The target is an acyl carrier protein from Opitutaceae: MSELDTNPPPANNSASAGDDDAKIRADLRRCSPATIEAALAWRNTADASHLPAIVIGIVQRFSDPDLRPKLDAPDADNLRLIDDLGIDSLTMMEIVMLVEEVTRMSISNEELRYLRSIGDIKTFIDCKARGIPPPPPPHATPRRRPTPGIDADSAAVSLSRPSHFA

The starting design is an 85-residue minibinder: PTKRELLDRIDDKIARADDLSPEVLAELAAEVRAAAGDDPDLLYLARAAEAFIYFQPPLGPGGYSPAQLAYIKSRLRGVVRRQQQ

The two are predicted to dock like this:
Amino acid sequence: MSELDTNPPPANNSASAGDDDAKIRADLRRCSPATIEAALAWRNTADASHLPAIVIGIVQRFSDPDLRPKLDAPDADNLRLIDDLGIDSLTMMEIVMLVEEVTRMSISNEELRYLRSIGDIKTFIDCKARGIPPPPPPHATPRRRPTPGIDADSAAVSLSRPSHFA
Amino acid sequence: PTKRELLDRIDDKIARADDLSPEVLAELAAEVRAAAGDDPDLLYLARAAEAFIYFQPPLGPGGYSPAQLAYIKSRLRGVVRRQQQ
């Protein structure tokens, strides 16, 4: 009767860990099982080797189904979320916020400008996990000459006059 | 202001705006953040308004085209209306 303190496997001792796992499963419920398992592994072990699968899985969840296989390809790091995957700005922000929540990392407004490709996000998240500053993305600098403020060359993508959306 | 009063005011400001310049979007986001505290819906709304500043700035020096303005209004009002439910 006196072994209350030895081998009881009470669920109470892991309640906050179980709550965290349940929140991860809820947040990622529309992602693949492999994405959920990578997120749980990262949260429970802090092993950064799981982070690439988290990034890919979240982006796939927000991508059109016919584009998702591109994210499994060996050169997926070169895919640009807006330009290549057609992800609009609001969906891009949803991806960023879900990545922040799952990884427990913050992405500042200044840092958002440098997150154009899958590789940019993977590199940024890896650097944050290791506590080092992320390098500038290789594609962002030639896109825009040194202009203060928030401005982009997306005007060059739409050289003809825009039509009404609906 | 209550959350509902804020959302109604933000919706009205978006609907009435002649432009959603980066300055106007930043002001909308700041107003939402000032009232949000830790409310995840309001923090999401603030970041949604900011998203167009960082990922989809105006195409030319004259600001957003009428079609882009209508699109951005539709997207942001969608966020507000989901939170009003």

The site is a largely helical patch of the target, where the greasy side chains of L90, M93, M97 and L112 sit among polar ones such as D88, S89, E94, E100 and N109. The binder meets it with its third and fourth helices and the loop between them. Each mutant changes the binder and is compared with the baseline, the best design up to that point. All the structures and effects here come from a structure prediction model, so real binding may differ.

## Tyrosine at 47

Is R to Y at position 47 likely to harm binding? Yes, the prediction is that it does. In the baseline, R47 on the binder's third helix lies along the target's M93 and M97, makes a salt bridge with E100 and hydrogen bonds to the backbone of I107. Arginine suits such a spot, with a greasy stem for the methionines and a positive tip for the acid. The mutant cannot be placed reliably on the target, plausibly because tyrosine supplies bulk without the charge.

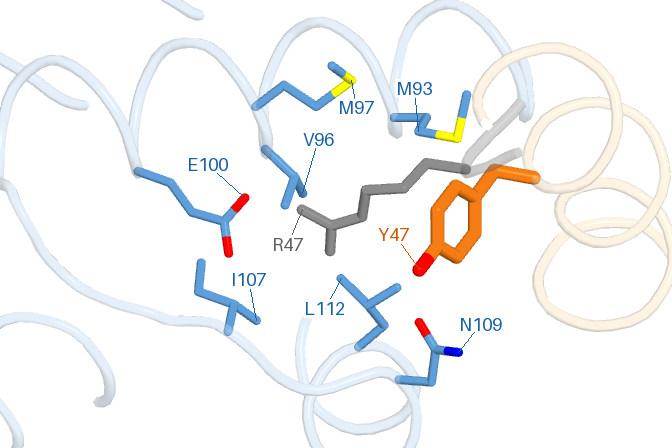
R to Y at position 47 near the target's M93, M97, E100 and I107, with the old side chain gray, the new one orange and target residues blue. In every panel, a dashed line is a polar contact in that particular model; only those that persist from model to model count as bonds in the text.

## Leucine at 51, glutamine at 59

Is binding lost with A to L at position 51 and L to Q at position 59? Yes, predicted binding declines. The binder's A51, on the third helix, rests against the target's S89 and M93, while its loop residue L59 has no steady partner. The model finds no convincing arrangement for the mutant. Leucine may be too big for the alanine's space, though the two mutations cannot be separated.

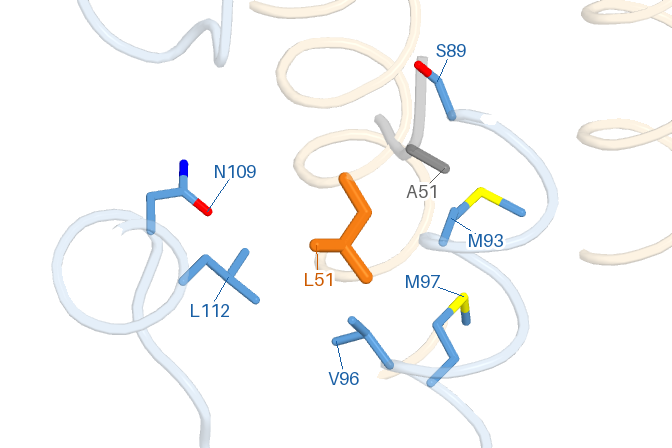
A to L at position 51, with the target's S89, M93 and L112.

## Tryptophan at 55, alanine at 59

How does binding respond to F to W at position 55 and L to A at position 59? Favourably: it improves in the model. The binder's F55, in the loop, sits among the target's I82, S89, M92 and L112. W55 keeps these neighbours, extends to L81, D88, L115 and R116, and hydrogen bonds to the backbone of I87 and, through its own backbone, to R116. The binder also shifts, bringing its A48 onto the target's M93.

Tryptophan offers a broader ring and an NH donor, a good match for a greasy hollow edged with backbone. Since the binder's A59 only grazes the target's V157, W55 is the likelier source of the gain, although it is not tested alone. Both mutations enter the baseline.

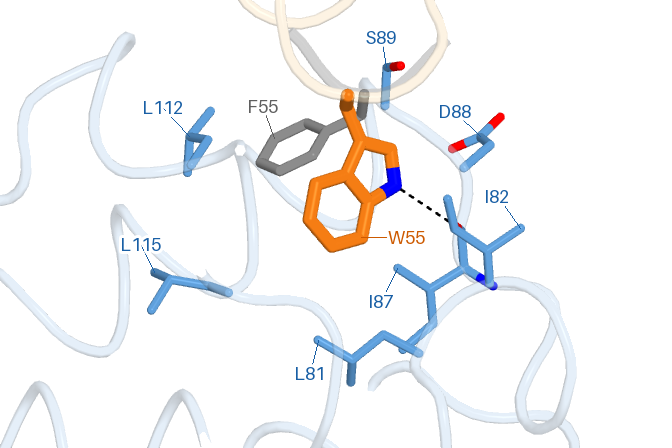
F to W at position 55, among the target's L81, I82, I87, L112 and L115.

## Tryptophan at 51, methionine at 75

What do A to W at position 51 and R to M at position 75 do to the strength of the complex? They are predicted to weaken it greatly. The binder's A51 now lightly brushes the target's S89, M93 and L112. Its R75, on the fourth helix, forms a salt bridge with the target's D88, leans on L90 and hydrogen bonds to T91. No dependable binding position emerges for the mutant. Tryptophan could crowd the interface and methionine cannot replace those polar links, so either might be responsible.

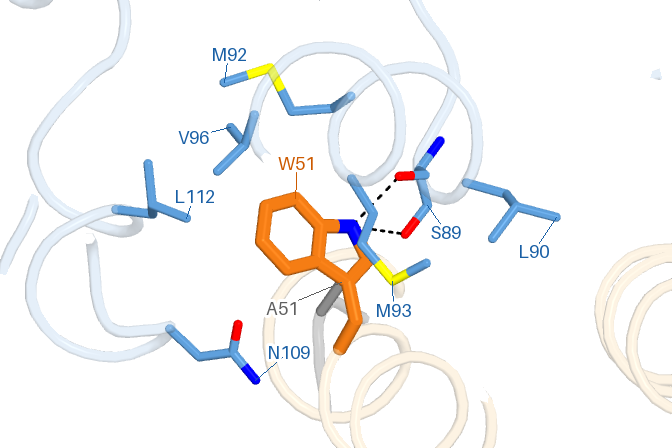
A to W at position 51, with the target's S89, M92, M93 and L112.

## Threonine at 50

Is E to T at position 50 likely to be harmful? Yes, binding is expected to suffer. The binder's E50, on the third helix, both lies against the target's N109 and hydrogen bonds to it. T50 keeps a hydrogen bond but loses the close fit, and the binder shifts. Glutamate's longer reach may matter, and threonine's branched side chain is also less comfortable in a helix.

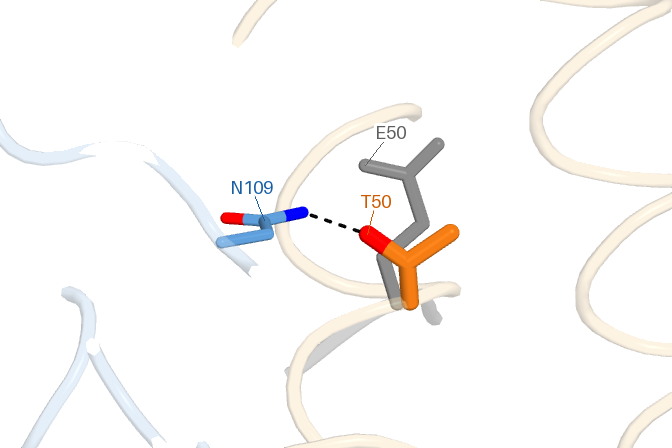
E to T at position 50, beside the target's N109.

## Arginine at 55

Is binding lost with W to R at position 55? Yes, it falls sharply in the prediction. The binder docks differently, and position 55 leaves the hollow around the target's L81, I82, M92 and L112. R55 instead touches the target's M93, pairs with E100 and hydrogen bonds to N109 and the I107 backbone, all partners of the binder's R47 in the baseline. The hollow seems to prefer an aromatic ring to a charge, and the new polar links do not make up for leaving it.

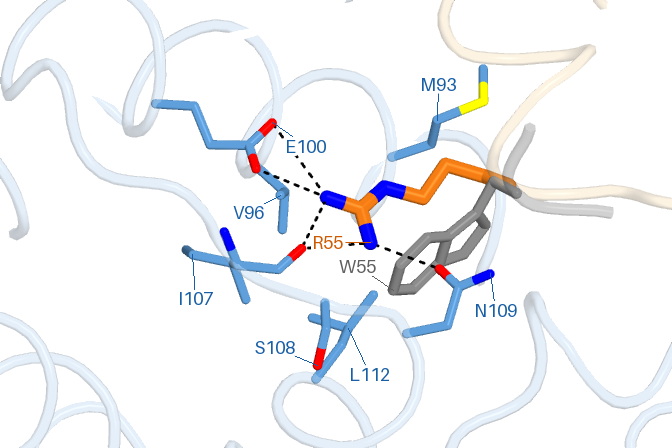
W to R at position 55, with the old binder laid onto the new pose, near the target's M93, E100, I107 and N109.

## Aspartate at 56

How would you characterise Q to D at position 56? Unfavourable: modelled binding suffers. In the binder's loop, Q56 lies against the target's D88 and hydrogen bonds to both the side chain and backbone of S89. D56 retains only a hydrogen bond to S89. As the binder shifts, its W55 gains the target's M93, but its A48 and Y54 lose contacts. One plausible cause is repulsion between the new acid and the target's D88.

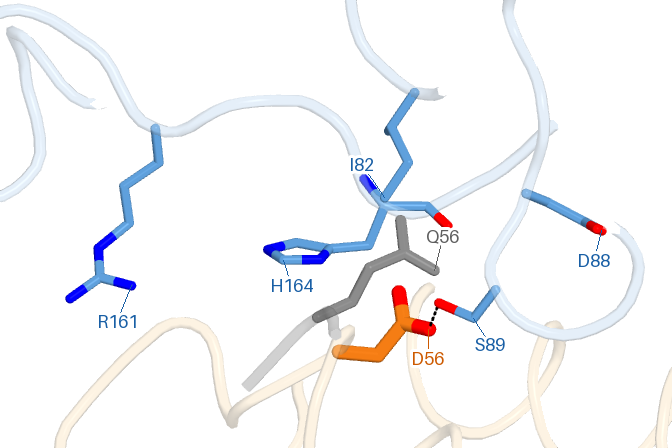
Q to D at position 56, near the target's I82, D88 and S89.

## Alanine at 47

What does R to A at position 47 do to the strength of the complex? It weakens it severely, by the model's estimate. Alanine is too short to cover the target's M93 and M97, and cannot bond to E100, I107 or N109 as the arginine does. The mutant has no well-defined position on the target. With tyrosine also scoring below arginine, the site appears to want length and positive charge together.

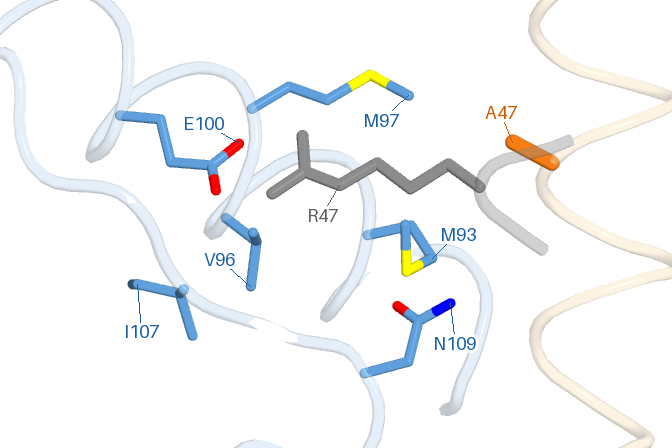
R to A at position 47, with the target's M93, M97, E100, I107 and N109.

## Proline at 56

Is Q to P at position 56 likely to harm binding? No, it is predicted to help. Proline gives up the glutamine's hydrogen bonds and only skims the target's S89. The binder shifts, and its W55 gains a backbone hydrogen bond to the target's S89 and contact with M93 and V96. Meanwhile, the binder's R47 loses its bond to the target's I107, and its E50 the bond to N109.

This exchange does not obviously explain the gain. Proline restricts the backbone, so it may hold the loop in a shape that suits the neighbouring tryptophan. The result also suggests that lost hydrogen bonds alone were not the trouble with aspartate. P56 is carried forward.

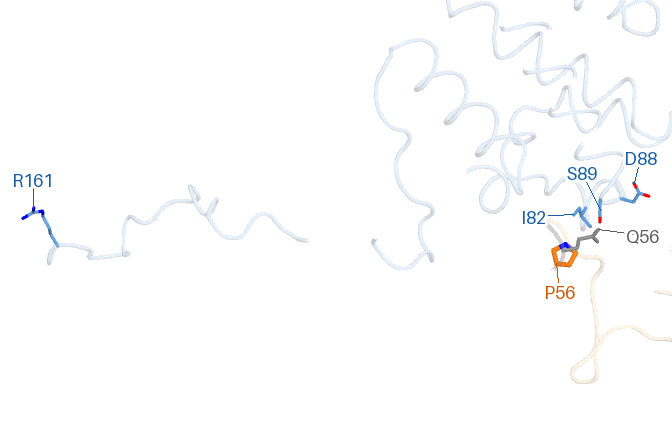
Q to P at position 56, near the target's I82, D88 and S89.

## Valine at 48, tyrosine at 52

Is binding lost with A to V at position 48 and F to Y at position 52? Yes, the computed decline is steep. Both sit on the binder's third helix, A48 against the target's M93 and F52 against its S89 and L90. The model cannot settle on a placement for the mutant. Valine's branches or tyrosine's hydroxyl may not fit these close quarters, but the pair does not reveal which.

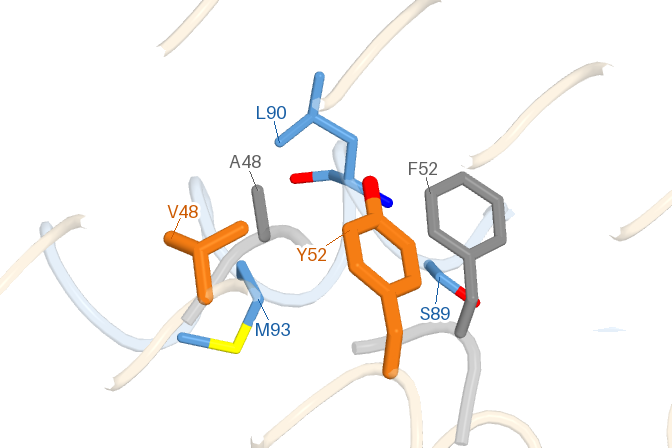
F to Y at position 52 and A to V at position 48, facing the target's S89, L90 and M93.

## Glutamate at 3, glutamine at 54

How does binding fare with K to E at position 3 and Y to Q at position 54? Very unfavourably, according to the prediction. The binder's K3, on the first helix, makes no lasting contact with the target. Its Y54, on the third, spreads across the target's N109, L112 and R113. The mutant's placement is uncertain. Losing that flat ring is the more obvious explanation, though the charge reversal could contribute.

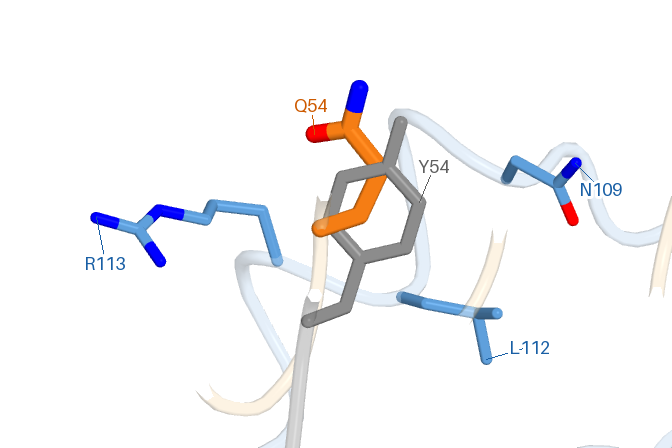
Y to Q at position 54, with the target's N109, L112 and R113.

## Glycine at 48, arginine at 71

What do A to G at position 48 and Y to R at position 71 do to the strength of the complex? They are expected to weaken it substantially. Glycine removes the methyl group that meets the target's M93 and tends to loosen a helix. On the binder's fourth helix, Y71 hydrogen bonds to the target's D88. Arginine could in principle pair with that acid, yet the model finds no trustworthy complex. The blame cannot be assigned to either mutation alone.

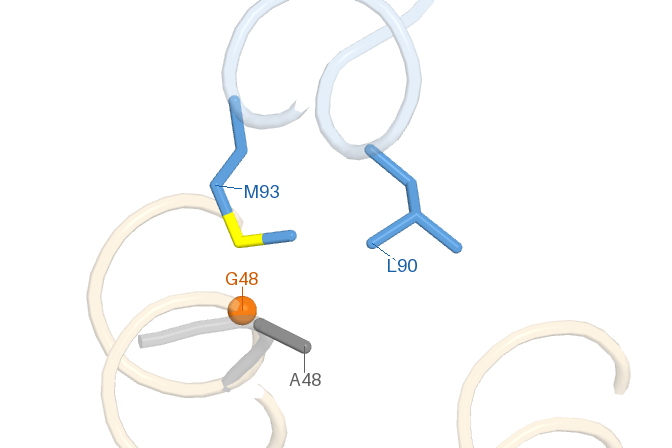
A to G at position 48, with the mutant laid onto the baseline's pose, near the target's L90 and M93.

## Glutamate at 54

Is Y to E at position 54 likely to be harmful? Yes, the model predicts serious harm. An acid might look like a natural partner for the target's R113, but the mutant no longer docks convincingly. The binder's tyrosine covers the target's N109 and L112 as well as R113, so its broad surface probably matters more than a possible charge pair. That reading also fits the earlier glutamine mutant.

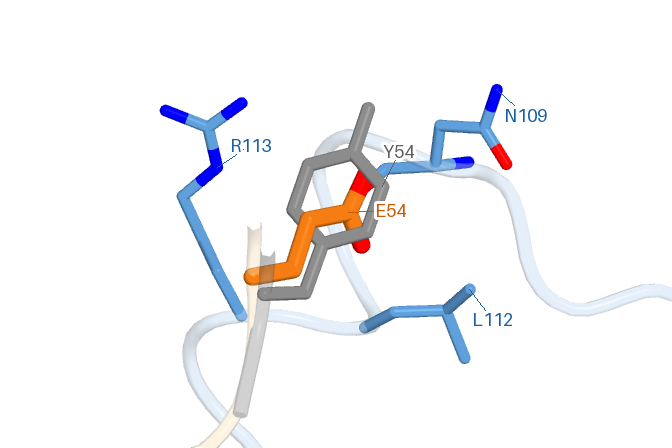
Y to E at position 54, with the mutant laid onto the baseline's pose, beside the target's N109, L112 and R113.

## Isoleucine at 52, tyrosine at 75

Is binding lost with F to I at position 52 and R to Y at position 75? Yes, predicted binding drops a long way. Isoleucine replaces the binder's ring against the target's S89 and L90, and tyrosine removes the salt bridge to the target's D88. No clear binding arrangement remains. Both mutants that replace R75 do badly, which hints that its charge matters, but each carries another mutation.

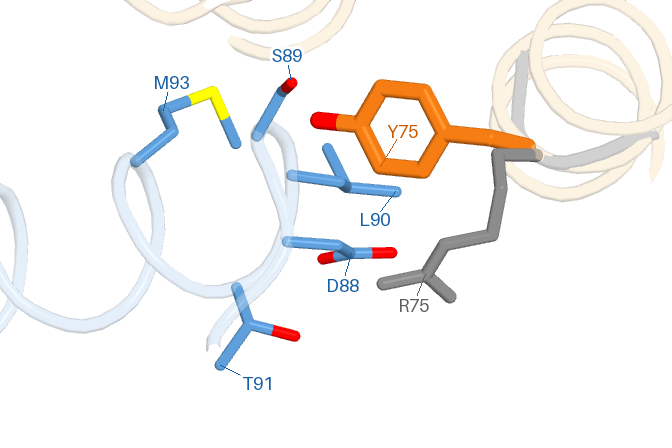
R to Y at position 75, with the mutant laid onto the baseline's pose, near the target's D88, L90 and T91.

## Glutamate at 68

How would you characterise Q to E at position 68? Favourable: computed binding improves. Q68, on the binder's fourth helix, has no consistent target contact, and E68 only just reaches the target's R161. The binder shifts, and its W55 trades the target's M93 and V96 for L81, I87 and D88. Attraction to R161 may help, but so faint a contact leaves the cause uncertain. E68 joins the baseline.

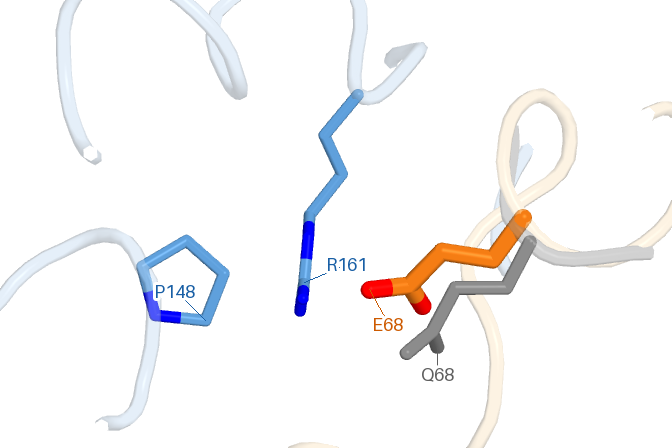
Q to E at position 68, with the old binder laid onto the new pose, near the target's P148 and R161.

## The resulting design

The best design overall carries F to W at position 55, Q to P at position 56, L to A at position 59 and Q to E at position 68. It is predicted to bind far better than the start, and the model is confident in its interface.

Its sequence is: PTKRELLDRIDDKIARADDLSPEVLAELAAEVRAAAGDDPDLLYLARAAEAFIYWPPPAGPGGYSPAELAYIKSRLRGVVRRQQQ

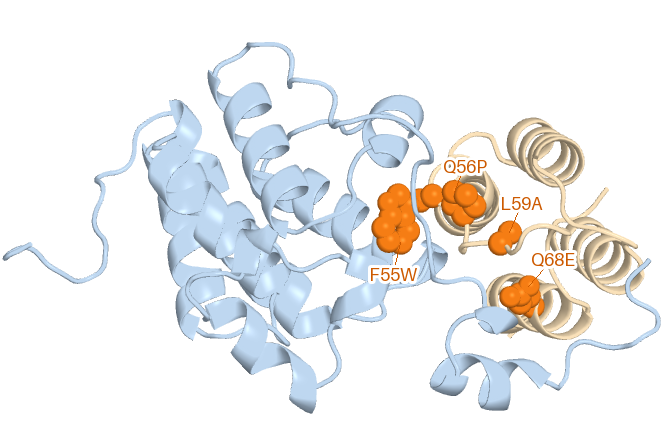
The final complex, with the target pale blue, the binder pale orange and side chains that differ from the start as orange spheres.

## What this target wants

The predictions favour a large aromatic at binder position 55, where tryptophan fills the hollow around the target's L81, I82, M92 and L112, with a proline beside it at 56. They favour arginine at 47, crossing the target's M93 and M97 to reach E100, and tyrosine at 54, over its N109 and R113. Glutamate is preferred at binder position 50, by the target's N109, and at 68, near its R161.

The evidence elsewhere comes from paired mutations and is less direct. It supports keeping the binder's alanines at 48 and 51 against the target's M93, its phenylalanine at 52 against L90, and its tyrosine at 71 and arginine at 75 on D88. The binder's Y44, which meets the target's M93, E94 and M97, is untested.

The model disfavours replacing the rings at binder positions 54 and 55 with charged side chains, putting an acid at 56 beside the target's D88, giving up the arginine at 47 and, more tentatively, adding bulk at 48 or 51.